Designing a minibinder against a Gfo/Idh/MocA family protein

The target is a Gfo/Idh/MocA family protein from Alphaproteobacteria, possibly a single domain of it.

Target sequence: MIRWGLIGASTIAREWVIGAIRAAGGEVVSVMSSSEERGQAYAAENGIAKAVASLDDLVGDAGVDAVYISTTNELHHAQALAAIHAGKHVLCEKPLAMNLNDGCEMVLKACEAGVVIGTNHHLRNAATHRAMREAIAAGRIGRAIA

Starting binder: SNSNGAKILAPRIVEEDGEYVLTLTVYDKNGNALKIYKARSADKKKFMVLIFKAIQEAIKFAS

Here is the predicted structure of the unmutated complex.
Amino acid sequence: MIRWGLIGASTIAREWVIGAIRAAGGEVVSVMSSSEERGQAYAAENGIAKAVASLDDLVGDAGVDAVYISTTNELHHAQALAAIHAGKHVLCEKPLAMNLNDGCEMVLKACEAGVVIGTNHHLRNAATHRAMREAIAAGRIGRAIA
Amino acid sequence: SNSNGAKILAPRIVEEDGEYVLTLTVYDKNGNALKIYKARSADKKKFMVLIFKAIQEAIKFAS
Repeated sequence: MIRWGLIGASTIAREWVIGAIRAAGGEVVSVMSSSEERGQAYAAENGIAKAVASLDDLVGDAGVDAVYISTTNELHHAQALAAIHAGKHVLCEKPLAMNLNDGCEMVLKACEAGVVIGTNHHLRNAATHRAMREAIAAGRIGRAIA
Repeated sequence: SNSNGAKILAPRIVEEDGEYVLTLTVYDKNGNALKIYKARSADKKKFMVLIFKAIQEAIKFAS
């Protein structure tokens, strides 16, 4: 059983992710929000046992195996690195990073830490997916970003 | 367990003929594909469950 911590008390996590984790046999054990009041209300509303107000308290929790990051895009890079450093698996909402070099760093750091990193990627068009597949096959995106 | 090899998780999601299709590949640090998970569903909520099933299996495999 994978025990998940949520970085961000988001609508997308409430509507799509918490239920999916539970239905897949996982557990949601903690949520982080910079607003303590919002985090506690979110945890109570969604049956989450713990709410914390700091990133360090979330990623430092021994009861958390993996994190789901759904904060604003500019926070993803730093939050993902903190989780990786703490030995946590990371699933991050798109984009994983604001640029390719930061994405490459995150993948390399996850490899060094022995943790899994991924991003929630949505493609609506087969032609768009074909272009991305060609870039990944050339070894530029899937090895650096994914 | 301790893994010697770092693992990279590469999800690819496409929409084809009203279905969501997942190919989730676990790579080693050298880019060799170690494991592939596949799923598809026309229902987005069911597809999210299938994604998290695949991710959790990939984590268990890679750990």

Every structure and outcome here comes from computer prediction, and none has been confirmed by experiment.

We begin with E15R, on the binder's strand, where Glu15 only grazes the target's Leu123. The mutation is expected to make little difference. Arginine finds no lasting partner, so this position probably tolerates a charge reversal because it lies at the fringe. The starting design remains our reference, the best so far.

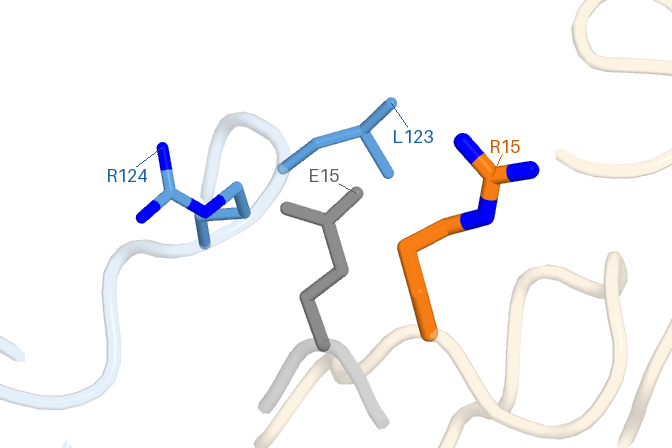
E15R near the target's Leu123 and Arg124, with the old side chain gray, the new one orange and target residues blue. The close-ups each come from a single predicted structure, whose polar contacts are dashed; a bond that most other predictions lack is treated as absent in the text.

Q56V takes us to the binder's helix. Gln56 rests against the target's Ile2 and hydrogen bonds to its Trp4 and the backbone of its Ala24. This design is expected to hurt binding. Valine keeps only Ile2, apparently too short to replace the lost bonds with packing.

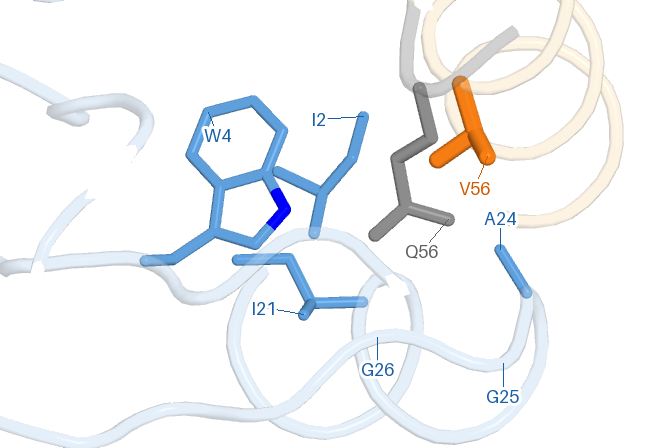
Q56V among the target's Ile2, Trp4 and Ala24.

Next comes A6F/G31D/Q56M. In the binder's loops, Ala6 touches the target's Cys111 and Gly31 has no steady partner, while Gln56 makes the contacts we just saw. The expected result is a draw, so the reference stays. Phe6 adds the target's Val107 and Ile136, Asp31 forms a salt bridge with its Arg133, and Met56 packs against its Ile2, Trp4, Ala24 and Gly26. But the binder shifts and its Ile8 and Ile13 lose contacts, so gains and losses may cancel.

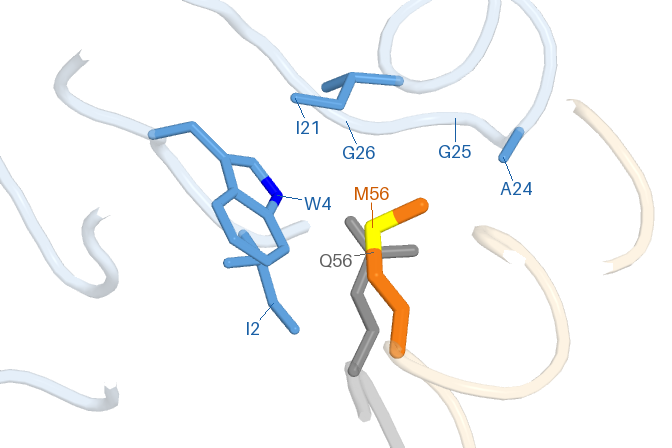
Q56M with the target's Ile2, Trp4, Ala24 and Gly26.

K45R changes a helix lysine that lies against the target's Trp16. It is expected to help, and becomes the reference. Arg45 keeps Trp16 and adds a hydrogen bond to the backbone of the target's Glu15, while the binder's Pro11 picks up the target's Thr119. Arginine's longer reach and flat, donor-rich tip plausibly suit an aromatic ring with a backbone carbonyl nearby.

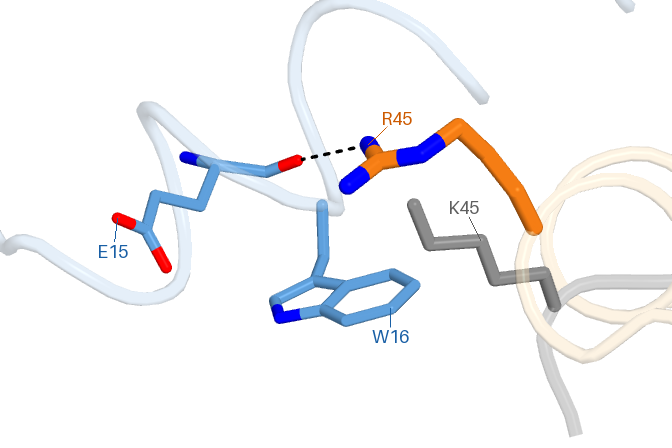
K45R beside the target's Glu15 and Trp16.

Now consider F52P. The binder's Phe52 sits mid-helix, among the target's Trp4, Val17, Ala20, Ile21 and Leu91. We expect this to hurt badly. Proline retains only Ala20 and Ile21, and although contacts appear elsewhere, the binder's Lys44 leaves the target's Trp16 and Arg45 loses its hydrogen bond. Proline probably both underfills this hydrophobic pocket and distorts the helix.

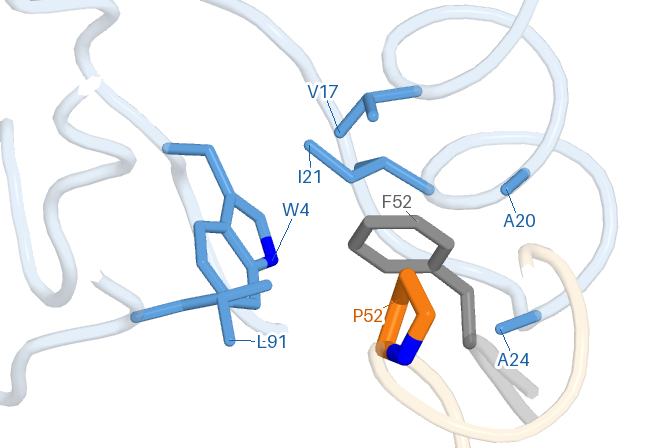
F52P amid the target's Trp4, Val17, Ala20, Ile21 and Leu91.

Q56D returns to the glutamine bonded to the target's Trp4 and Ala24. It is expected to hurt a great deal. Aspartate touches only the target's Ile2, the binder shifts, and its Ile59 loses the target's Trp4. Like valine, aspartate is short, but it also puts a charge on a largely nonpolar surface, which may explain the heavier penalty.

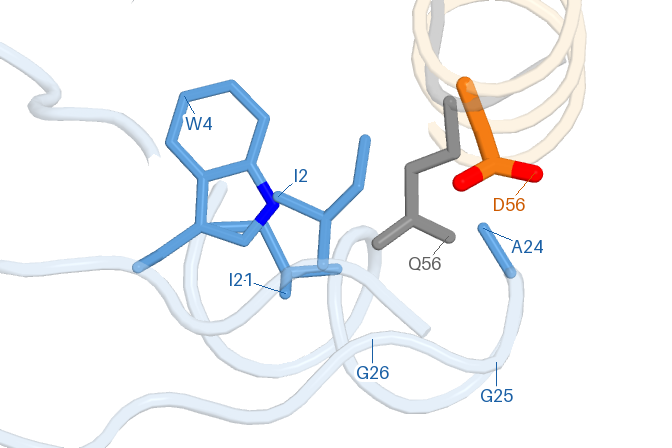
Q56D facing the target's Ile2, Trp4 and Ala24.

One helical turn along, I59A trims a side chain that contacts the target's Ile2, Trp4, His89 and Val116. Binding is expected to stay about level, and we keep the reference. Alanine still touches Ile2 and His89, and other contacts come and go, including Arg45's hydrogen bond, which disappears. Bulk seems dispensable here, despite all that isoleucine touches.

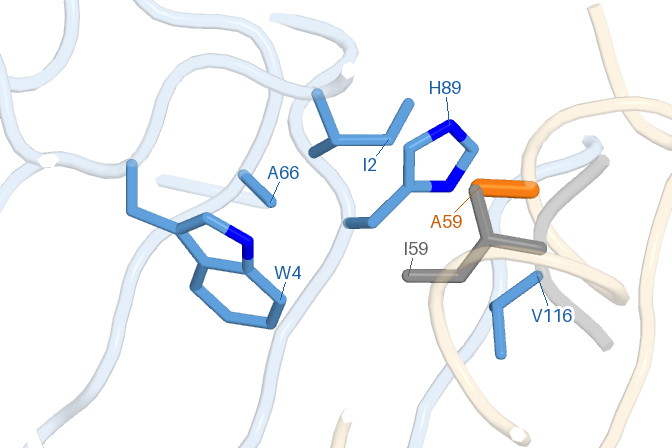
I59A with the target's Ile2, Trp4, His89 and Val116.

In K7W/R45I/Q56I, the strand's Lys7 starts out brushing the target's Val115, Val116 and Ile117. Arg45 engages the target's Glu15 and Trp16, and Gln56 its Ile2, Trp4 and Ala24. The combination is expected to hurt severely. The prediction cannot place the binder reliably, so we have no new contacts to read. Neither isoleucine can make the side-chain hydrogen bonds of its predecessor, but we cannot single out a cause.

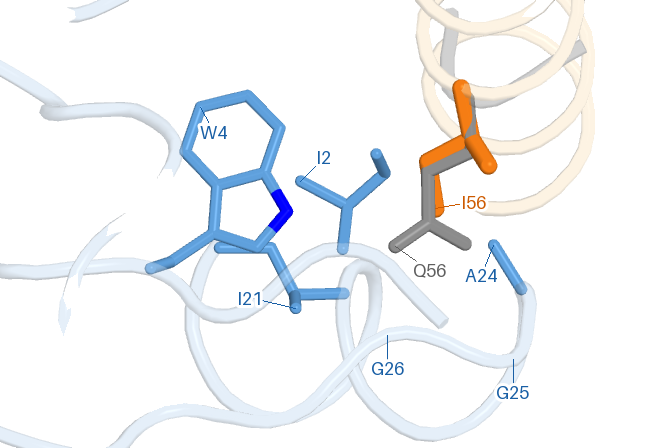
Q56I near the target's Ile2, Trp4 and Ala24.

P11R alters a strand proline that leans on the target's Thr119 and hydrogen bonds through its backbone to the target's His121. This one is expected to help, and we carry it forward alongside K45R. Arg11 packs against and hydrogen bonds to the target's Asn120, and pairs backbone to backbone with His121. A flexible polar side chain, together with the backbone NH that proline lacks, probably lets the strand settle against this target loop.

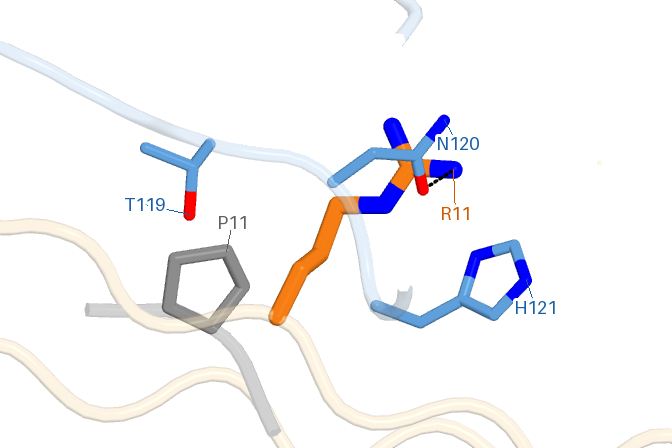
P11R along the target's Thr119, Asn120 and His121.

Then we have R12K/F52W/Q56M. The binder's Arg12 skims the target's His121, Phe52 occupies the hydrophobic pocket, and Gln56 bonds to the target's Trp4 and Ala24. Together the mutations are expected to help, and all three enter the reference. Lys12 has no steady contact. Trp52 keeps phenylalanine's partners and reaches the target's Tyr68, while Met56 trades hydrogen bonds for packing on the target's Ile2, Trp4, Ile21, Ala24 and Gly26. The binder shifts, with its Lys7 replacing its Ala6 against the target's Cys111. Fuller hydrophobic packing is a likely reason, though no mutation can claim the credit alone.

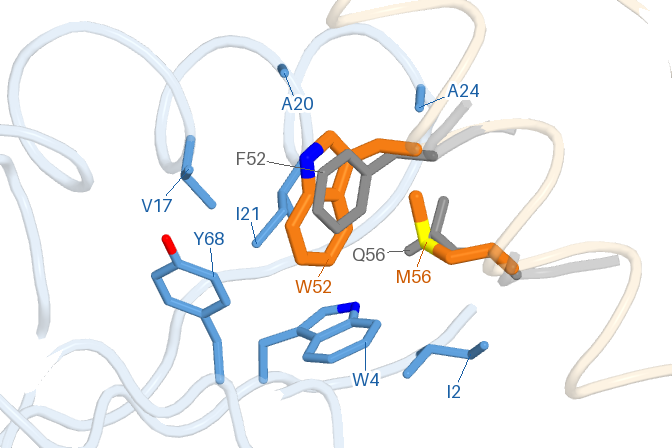
F52W and Q56M among the target's Ile2, Trp4, Ile21, Ala24 and Tyr68.

R11F revisits the binder's Arg11, which now pairs its backbone with the target's Thr119 and rests on its Asn120. The swap is expected to hurt. Phenylalanine packs against the target's Leu91, Thr119 and Asn120, but the backbone bond is gone, and the binder's Lys7 leaves the target's Cys111 and Gly114. A rigid ring may disturb the strand more than its packing repays.

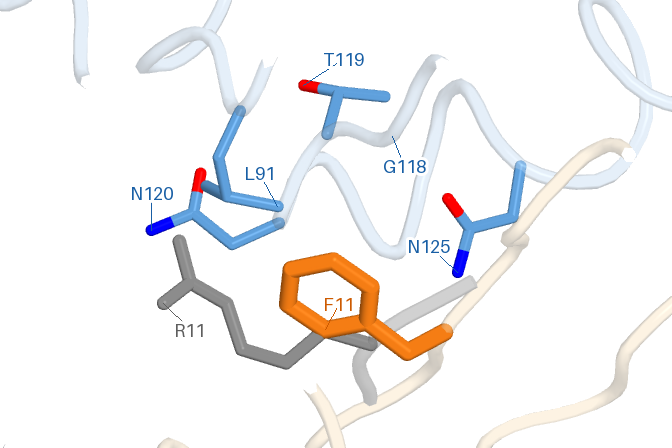
R11F beside the target's Leu91, Thr119 and Asn120.

K29E/M56E/K60E introduces three acidic residues. The binder's loop Lys29 and helix Lys60 only graze the target's Cys111 and Ile2, respectively, whereas Met56 covers the patch around the target's Trp4. This design is expected to hurt. Glu29 and Glu60 remain marginal, and Glu56 keeps only Ile2. As with aspartate, a charge at 56 is the natural suspect, although the other mutations may contribute.

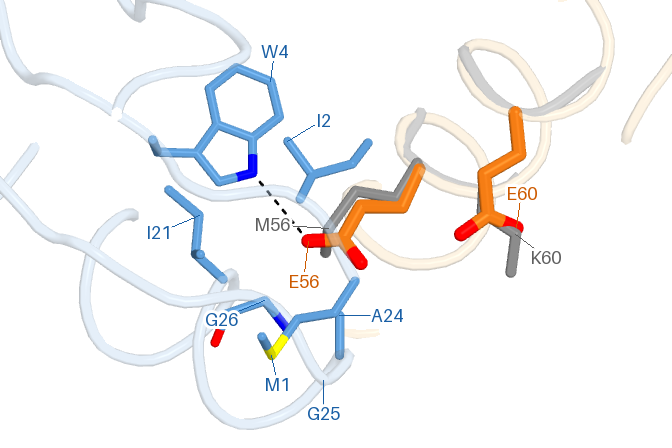
M56E and K60E near the target's Met1, Ile2 and Trp4.

A10V enlarges a strand alanine in faint contact with the target's Thr119 and His121. We expect essentially no change, and the reference stands. Valine also brushes the target's His129, but these touches seem too light to matter.

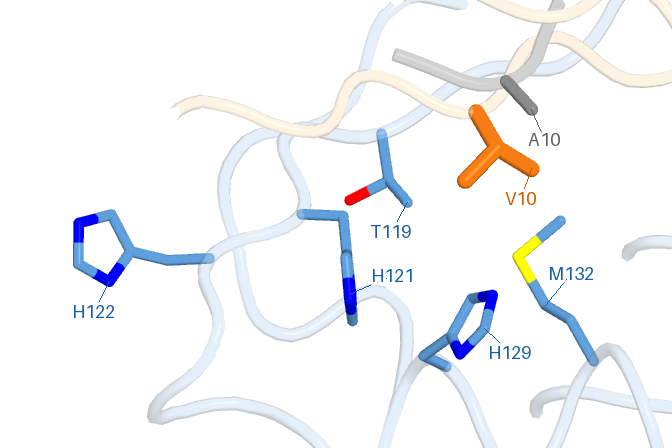
A10V near the target's Thr119, His121 and His129.

With R11H, we again replace the arginine lying along the target's Thr119 and Asn120. Histidine is expected to hurt. It hydrogen bonds to the backbone of the target's Thr119 and His121 and packs on Asn120 and His121, yet the binder shifts and the backbone pairing at this position is lost. Contacts alone do not settle why, but proline, phenylalanine and histidine all trail arginine, suggesting that flexibility matters.

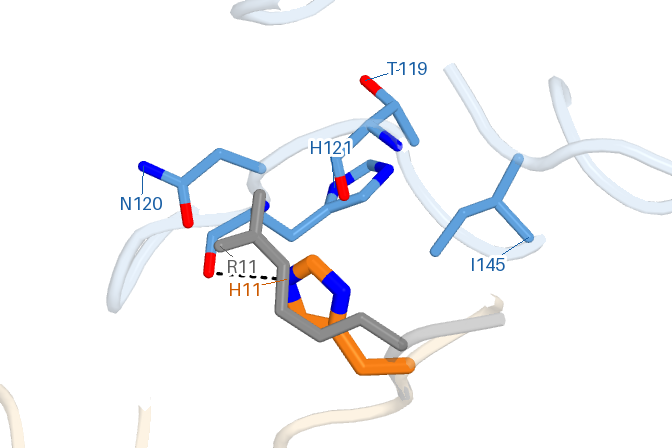
R11H against the target's Thr119, Asn120 and His121.

I13Y/V14W/W52D changes the strand's Ile13 and Val14, neither in steady contact with the target, along with the pocket-filling Trp52. It is expected to hurt heavily. No reliable binding position emerges. Putting a small charged residue in the hydrophobic pocket is the likeliest cause, though the new aromatics could also disturb the binder's fold.

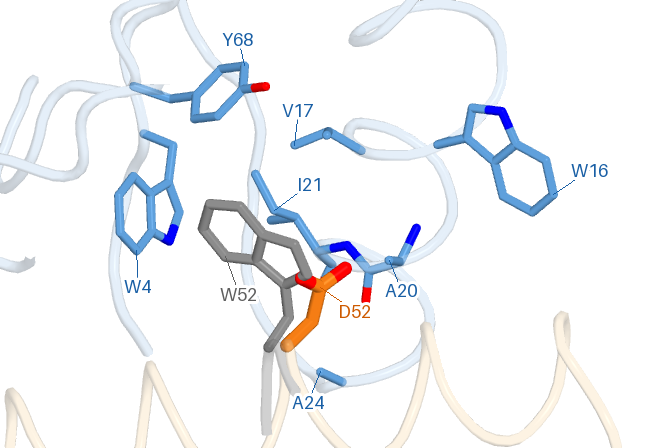
W52D, laid onto the reference pose, with the target's Trp4, Val17, Ile21 and Tyr68.

N32G changes a binder loop residue with no steady target partner. It is expected to be neutral. Glycine makes no lasting contact either, consistent with a position away from the interface, and we leave it out.

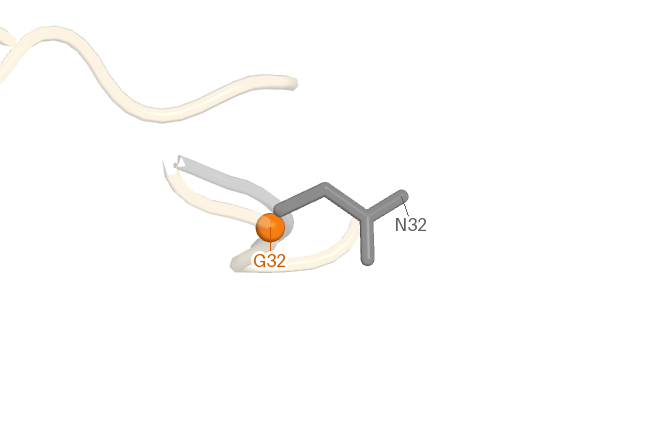
N32G, with no target residue close enough to be drawn.

The best design overall therefore carries P11R/R12K/K45R/F52W/Q56M. It is predicted to bind far better than the starting design, through a confidently modelled interface.

Final binder: SNSNGAKILARKIVEEDGEYVLTLTVYDKNGNALKIYKARSADKRKFMVLIWKAIMEAIKFAS

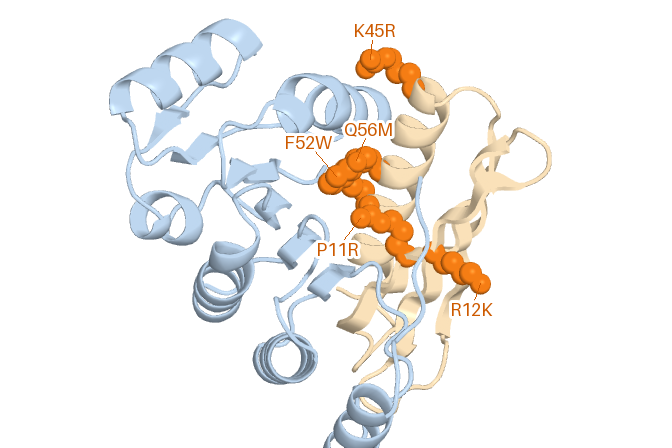
The whole final complex, with the target pale blue, the binder pale orange and side chains that differ from the start as orange spheres.

So what does this target want? The predictions favor a helix that fills its hydrophobic face. Binder position 52 calls for a large aromatic among the target's Trp4, Val17, Ile21 and Leu91, and position 56 for a long, uncharged side chain reaching the target's Trp4 and Ala24. Tryptophan and methionine serve in the best design, though their separate contributions are unknown. Arginine is favored at 45, against the target's Trp16 and the backbone of its Glu15.

The predictions also favor a strand whose positions 7, 9 and 11 pair with the backbone of the target's Ile117 and Thr119, with arginine at 11. They disfavor rings at 11, proline at 52, short side chains at 56, and probably acidic residues at either 52 or 56. Binder positions 10, 15, 32 and 59 tolerate the substitutions tried, with no expected gain.